# Fitting a nanobody to a DUF86 protein

A largely helical surface where charged and nonpolar side chains lie close together poses a chemical problem. A binder can gain by covering the nonpolar groups, but any charge it strips of water needs a new partner. The target here was such a surface on a DUF86 domain-containing protein from Methanosarcinaceae, and the binder was a nanobody.

Target sequence: MRSPLLYLSEMIDAVEAIEDFTHGMDKEDFMCDAKTKSAVVRQFEILGEAAKAIPENIKLLVPDLPWSRIAGMRNRLIHAYFIVDYNLVWDTVENELPALKTRLETLQGELNKIDSP

Starting nanobody: QVQLVESGGGLVRPGGSLRLSCAASGSTISNYIMGWYRQAPGKQRELVARINSDGGTAYADSVKGRFTISRDNAKNAVYLQMNSLKPEDTAVYYCNAERGLLAEDEYWGQGTQVTVSS

Co-folded model of the target and the binder:
Amino acid sequence: MRSPLLYLSEMIDAVEAIEDFTHGMDKEDFMCDAKTKSAVVRQFEILGEAAKAIPENIKLLVPDLPWSRIAGMRNRLIHAYFIVDYNLVWDTVENELPALKTRLETLQGELNKIDSP
Amino acid sequence: QVQLVESGGGLVRPGGSLRLSCAASGSTISNYIMGWYRQAPGKQRELVARINSDGGTAYADSVKGRFTISRDNAKNAVYLQMNSLKPEDTAVYYCNAERGLLAEDEYWGQGTQVTVSS
């Protein structure tokens, strides 16, 4: 049986990777860096896929976390015809990810208390 | 608490122009990402154009050069200027407002019909 902690760890790891990739950048740096843009988008895909794998009973423990929007972020970042909105990507990195990371770490702490042998 | 009402749809011949308007009420849209989507019968709803709060725009490839999205925060409104219309542009057009990728604040209008036909 796969533990919800594995998927949650994948989510946290993806957020941390995005933070590492964008460390020291402003928006202008990001928008001009094709390598970093591709890496960040890949981590958002991983984040969304891991969120889909979190069991529903676990999601209900923190119902105010935007589970469906996290799981669906790939579809909102990539338009029809695979056009990526990099302004929205950067806005998400700058303004939304720090709070998400904190909430995921809090949930991880709660699940460690429950799942400890 | 944002209500969106589209207007300006109608019947137009190929090569014609229409200007769609989306009037917002309940809250200012200045901090919202605004978009126009369309859905033709039997097809999935697709993005047509998006304008971010800082004015950055994105367009579907099929409309680039023909359609222009704009916003007027003072009037709490968003517009879609549609030029050189083609029969394949026939659809219900929807206005959308969202605060950000992870924020729960997302709102849709009821849609306005655009029909391009001879």
């Amino acid at each position: 049986m796969r533990s919800p902690l594995l998927y949650l760890s994948e989510m946290i790891d993806a957020v941390e990777a995005i933070e590492d990739f964008t460390h020291g950048m402003d928006k202008e740096d990001f928008m001009c860096d094709a390598k970093t843009k591709s890496a960040v988008v890949r981590q958002f895909e991983i984040l969304g896929e891991a969120a889909k794998a979190i069991p529903e009973n676990i999601k209900l423990l923190v119902p105010d976390l935007p589970w469906s929007r996290i799981a669906g972020m790939r579809n909102r970042l990539i338009h029809a015809y695979f056009i990526v909105d990099y302004n929205l990507v950067w806005d998400t990195v700058e303004n939304e990810l720090p709070a998400l990371k904190t909430r995921l770490e809090t949930l991880q702490g709660e699940l460690n208390k429950i799942d400890s042998p | 608490q944002v209500q969106l009402v589209e207007s300006g749809g109608g019947l137009v011949r190929p090569g014609g122009s229409l200007r769609l308007s989306c009037a917002a009420s309940g809250s200012t849209i200045s901090n919202y990402i605004m978009g126009w989507y369309r859905q033709a019968p039997g097809k999935q709803r697709e993005l047509v154009a998006r304008i971010n709060s800082d004015g950055g725009t994105a367009y579907a490839d099929s409309v680039k050069g023909r359609f222009t999205i704009s916003r007027d925060n003072a009037k709490n409104a968003v517009y879609l200027q549609m030029n050189s219309l083609k029969p394949e542009d026939t659809a219900v057009y929807y206005c959308n407002a969202e605060r950000g990728l992870l924020a729960e604040d997302e709102y849709w209008g009821q849609g306005t019909q655009v029909t391009v036909s001879s």

Every structure and every reported effect was computed rather than measured. Numbering runs sequentially along each chain, without an antibody scheme. Each variant made one replacement in the working design, the best sequence up to that point. The starting nanobody had no reliable modelled position on the target.

## 1. N52->S

Binder N52, in CDR2, had no assignable contacts. With N52->S in place, the binder was predicted to match the working design, which was kept. The variant's position also stayed uncertain. Exchanging one small, neutral hydrogen bonder for another probably changed little.

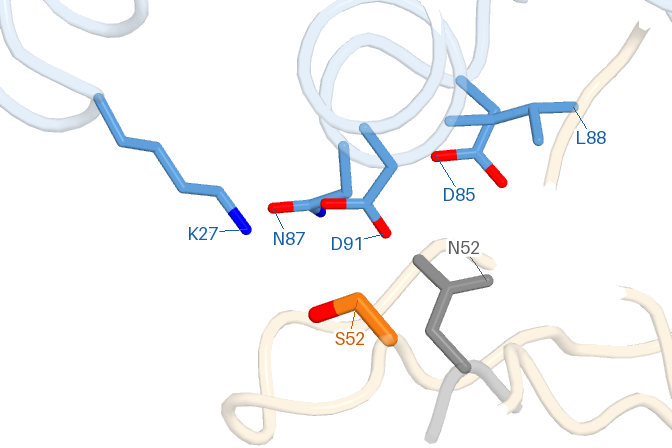
N52->S, with the old side chain in gray, the new one in orange, and target K27, D85, N87, L88 and D91 in blue. These views use one predicted model apiece and draw its polar contacts as dashes; only those that persist from model to model count as bonds in the text.

## 2. D54->W

This replacement put a bulky aromatic ring at CDR2 residue D54, whose partners were unknown. Predicted binding deteriorated versus the working design, and the variant was dropped. No trustworthy placement emerged, so either the lost charge or the added bulk could have been responsible.

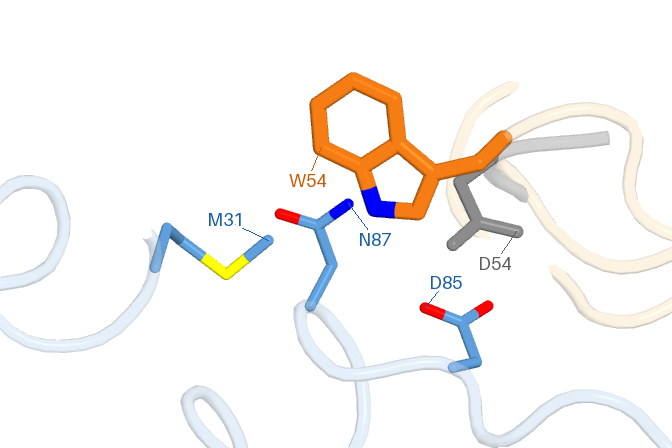
D54->W with target M31, D85 and N87, the old binder laid onto the new pose.

## 3. L101->D

Binder L101, in CDR3, likewise lacked defined contacts. With L101->D introduced, the computed affinity fell, and leucine stayed. The docking remained unclear, but a carboxylate is costly to remove from water and would be a poor substitute if this position needed to be buried.

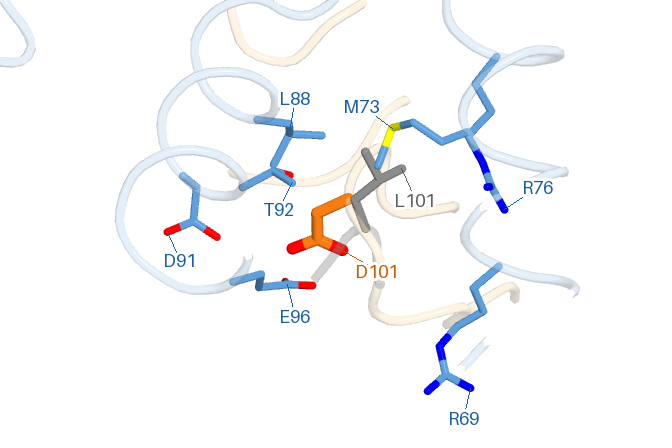
L101->D with target R69, M73, R76, L88, T92 and E96.

## 4. L101->Q

The same leucine next became glutamine, which is polar but uncharged. Predicted affinity after L101->Q stood below that of the working design. This variant, also without a settled position, was discarded. Its result suggested that charge alone had not been the trouble with aspartate.

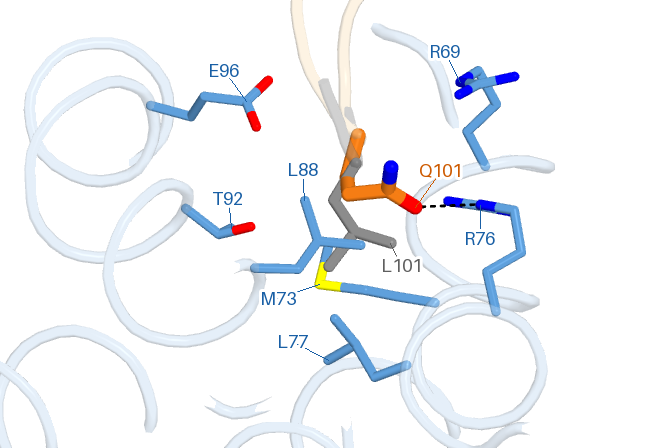
L101->Q with target M73, R76, L77, L88 and T92.

## 5. L102->R

The neighboring CDR3 leucine, L102, had no established partners either. Once L102->R was in the sequence, expected affinity was lower, so the leucine was retained. No contacts could be trusted, although trading a compact nonpolar group for a long cation may have sacrificed packing.

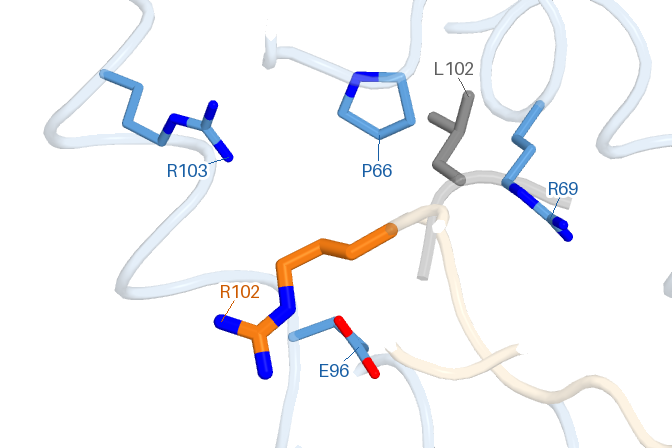
L102->R with target P66, R69, E96 and R103, the old binder laid onto the new pose.

## 6. N52->R

Binder N52, its contacts still undefined, was exchanged for arginine. With N52->R in place, the binder was predicted to underperform the working design, and asparagine stayed. The placement was again unreliable. Since serine had been tolerated, this position perhaps preferred a small, neutral side chain.

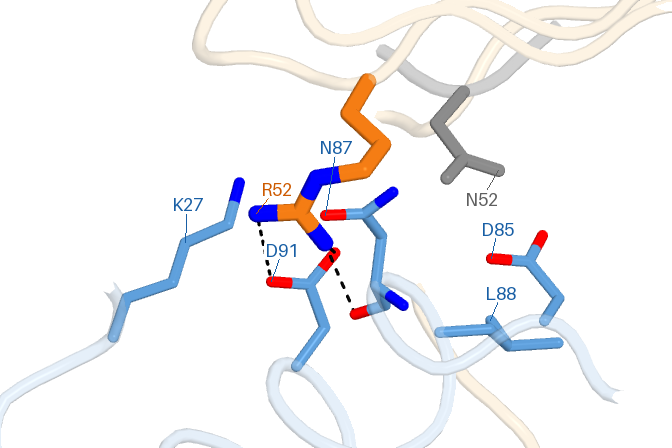
N52->R with target K27, D85, N87, L88 and D91.

## 7. L101->M

Methionine offered a flexible, nonpolar alternative to binder L101, still without known partners. Modelled binding held steady versus the working design, which remained in use. The complex was unresolved, but together the aspartate, glutamine and methionine results implied that position 101 needed hydrophobic character.

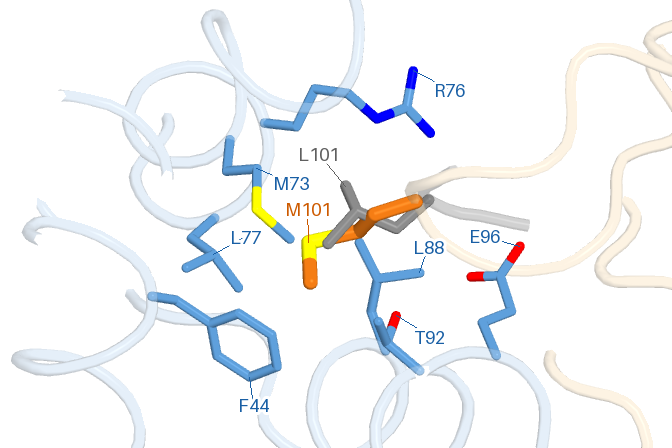
L101->M with target F44, M73, L77, L88 and T92.

## 8. G100->S

Binder G100, in CDR3, had neither a side chain nor identifiable backbone contacts. With G100->S introduced, predicted affinity was about the same, and glycine was kept. No firm orientation appeared. The loop could apparently accommodate a small side chain here.

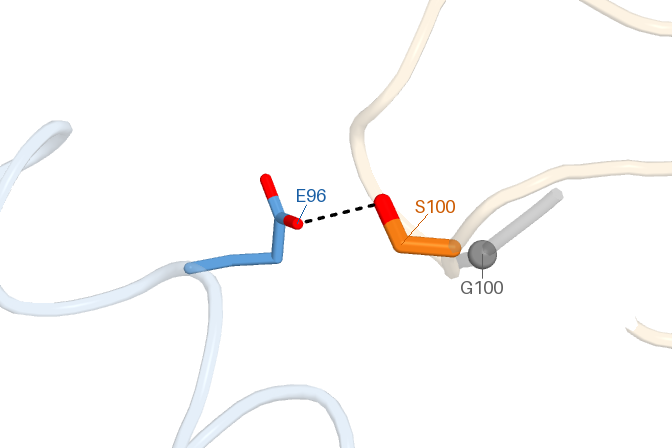
G100->S with target E96.

## 9. A103->R

CDR3 residue A103, with no reliable contacts, became arginine. Computed affinity after A103->R stood level with that of the working design, so alanine remained. The variant could not be placed with confidence. Tolerance of so large a change hinted that this side chain faced solvent.

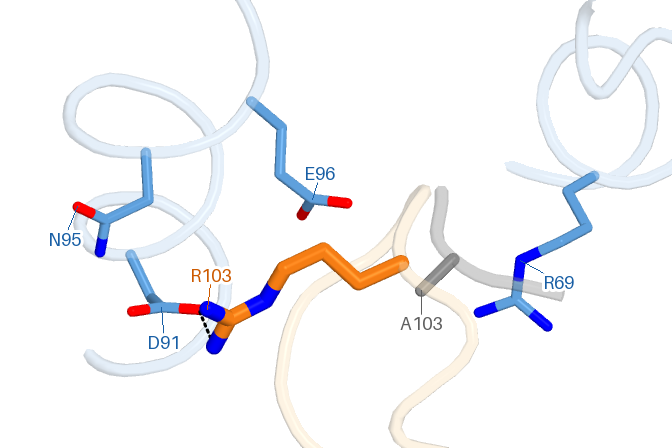
A103->R with target R69, D91, N95 and E96.

## 10. G100->E

Binder G100, still unplaced, next received a longer, acidic side chain. Once G100->E was in the sequence, predicted affinity was lower, and the replacement was set aside. Without a dependable structure, the effects of size and charge could not be separated.

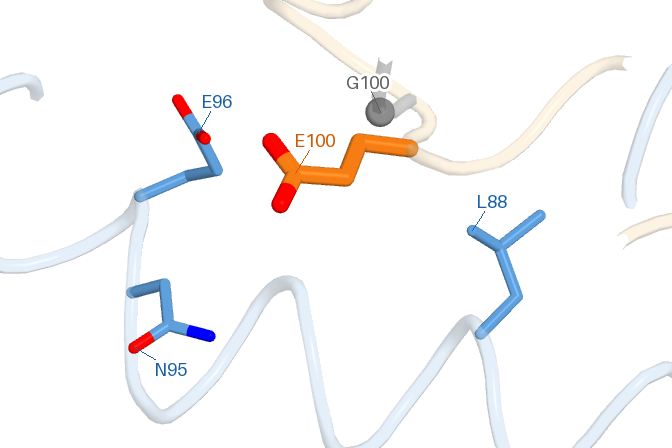
G100->E with target L88, N95 and E96.

## 11. G100->W

The same glycine was then exchanged for tryptophan, large but uncharged. With G100->W in place, the binder was expected to underperform the working design, which was retained. Contacts again gave no explanation. With serine tolerated and both larger residues disfavored, limited room in the loop was a plausible cause.

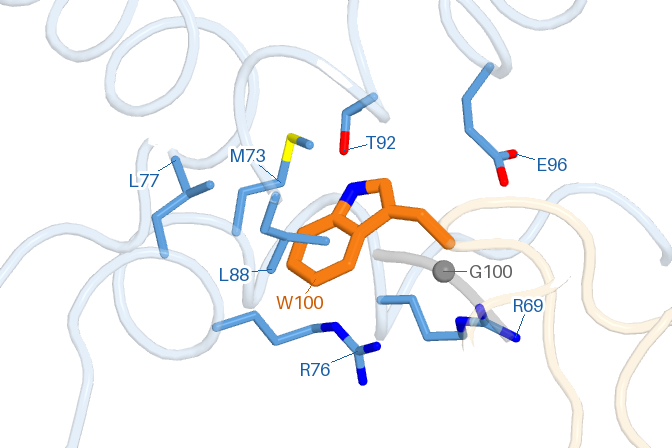
G100->W with target R69, M73, R76, L88, T92 and E96.

## 12. E98->D

This replacement shortened CDR3 residue E98, whose partners were undetermined, by one methylene. Predicted binding held steady, and the working design kept glutamate. The variant's position was still doubtful, but preserving the negative charge may have made the change mild.

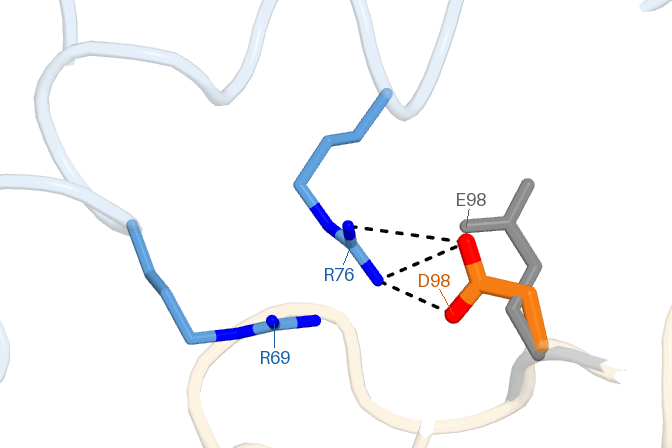
E98->D with target R69 and R76, the old binder laid onto the new pose.

## 13. I33->R

Binder I33, in CDR1, had no assigned contacts. With I33->R introduced, the computed affinity barely moved, and isoleucine stayed. The new arginine did form a modelled hydrogen bond to the backbone of target R76. That bond may only have repaid the cost of taking the charged group out of water.

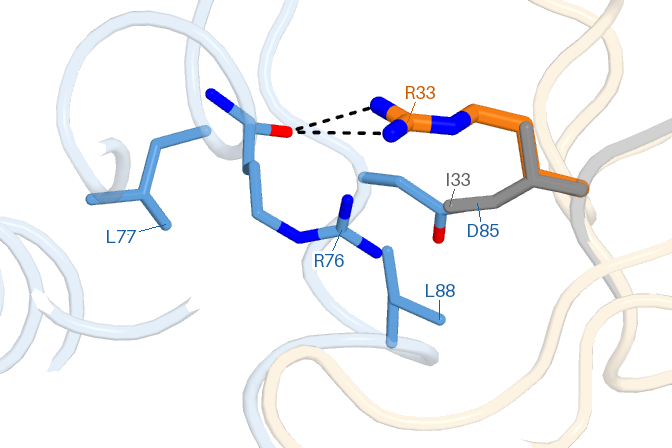
I33->R with target R76, L77, D85 and L88, the old binder laid onto the new pose.

## 14. S53->K

CDR2 residue S53, also without known partners, became lysine. Predicted affinity after S53->K stood far above that of the working design, and this variant took its place. The binder now had a credible position, with K53 forming a salt bridge to target D91. Lysine's reach and positive charge probably supplied an anchor that serine could not.

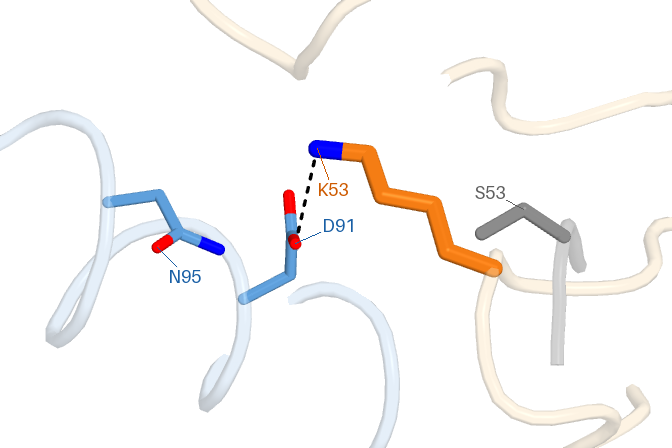
S53->K with target D91 and N95.

## 15. K53->T

Binder K53, paired with target D91, was replaced by threonine. Once K53->T was in the sequence, expected affinity was far lower, so lysine was kept. The salt bridge disappeared, along with any reliable placement. Threonine, like the original serine, is short and neutral, which supported the inference that the ion pair mattered.

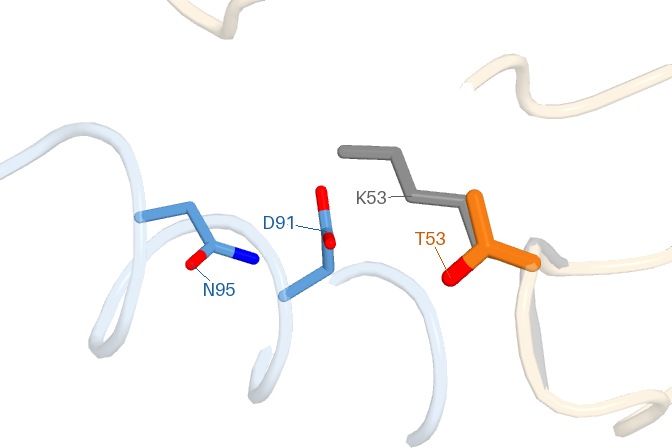
K53->T with target D91 and N95, the variant laid onto the earlier design's pose.

## 16. A103->S

In the working design, binder A103 made backbone hydrogen bonds with target R69 and E96. With A103->S in place, the binder was predicted to outperform that design, and serine was carried forward. Both bonds persisted, and binder L102 gained packing against target M73. The hydroxyl had no identified partner, so the benefit may have come indirectly, through a shift in the loop. Arginine's earlier neutral result, obtained without K53, also fitted a position with no tight side-chain pocket.

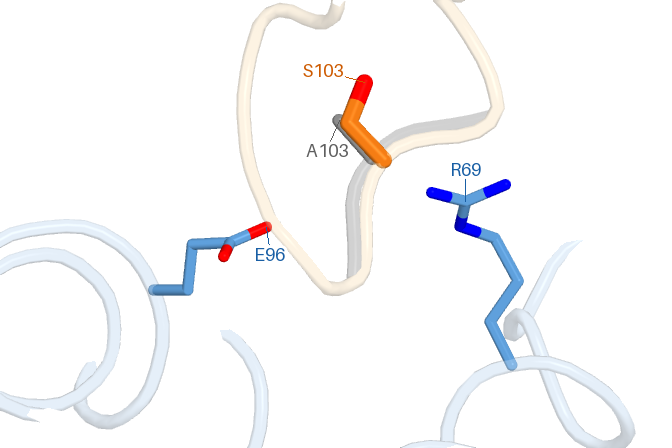
A103->S with target R69 and E96.

## 17. E98->N

Binder E98 formed salt bridges with target R69 and R76 before its replacement by asparagine. Predicted binding deteriorated sharply versus the working design, and glutamate was retained. N98 only grazed R69, while binder E106 picked up packing against that arginine. Asparagine is both shorter and neutral. The similarly short aspartate had been tolerated, so lost charge was the likelier cause, although that comparison came from a design with no reliable placement.

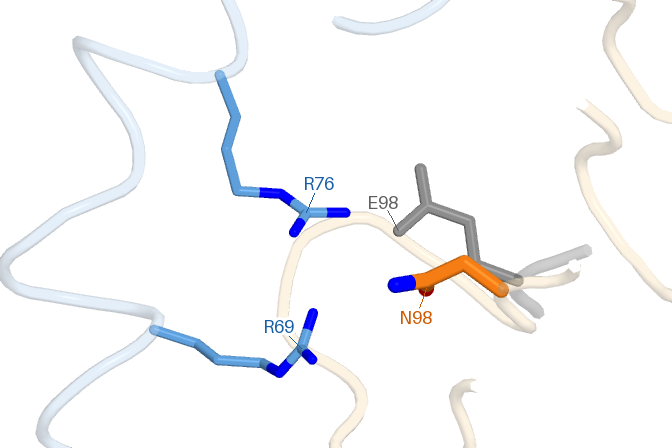
E98->N with target R69 and R76.

## What the target wanted

The best design came from variant 16 and carried S53->K and A103->S. Its predicted binding was far better than that of the start, though its interface was modelled with only moderate confidence.

Final nanobody: QVQLVESGGGLVRPGGSLRLSCAASGSTISNYIMGWYRQAPGKQRELVARINKDGGTAYADSVKGRFTISRDNAKNAVYLQMNSLKPEDTAVYYCNAERGLLSEDEYWGQGTQVTVSS

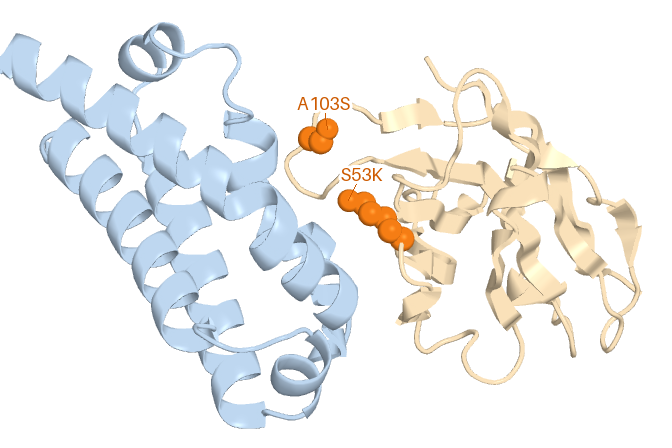
The final complex, with the target in pale blue, the binder in pale orange and the side chains that differ from the start as orange spheres.

The predictions favored complementary charges around a nonpolar center. The clearest preferences were for a long cation at binder position 53, facing target D91, and an acid at 98, facing target R69 and R76. Binder R50, D54 and E106 added salt bridges to target D85, K27 and R69, respectively, although only D54 was varied.

At the center, binder L101 lay against target M73, R76, L77, L88 and T92, and binder L102 against target I70, M73, T92 and E96. These contacts offered a likely reason for the preference for hydrophobic side chains at both positions. The backbone of binder residues 101 to 103 also hydrogen bonded to the target, mainly at R69 and E96. Serine was favored over alanine at 103, and small, neutral residues suited 100 and 52, where asparagine bonded to the backbone of target N87.

The predictions argued against polar or charged side chains in place of the two leucines, against large ones at 52, 54 or 100, and most strongly against giving up the charge at 53 or 98.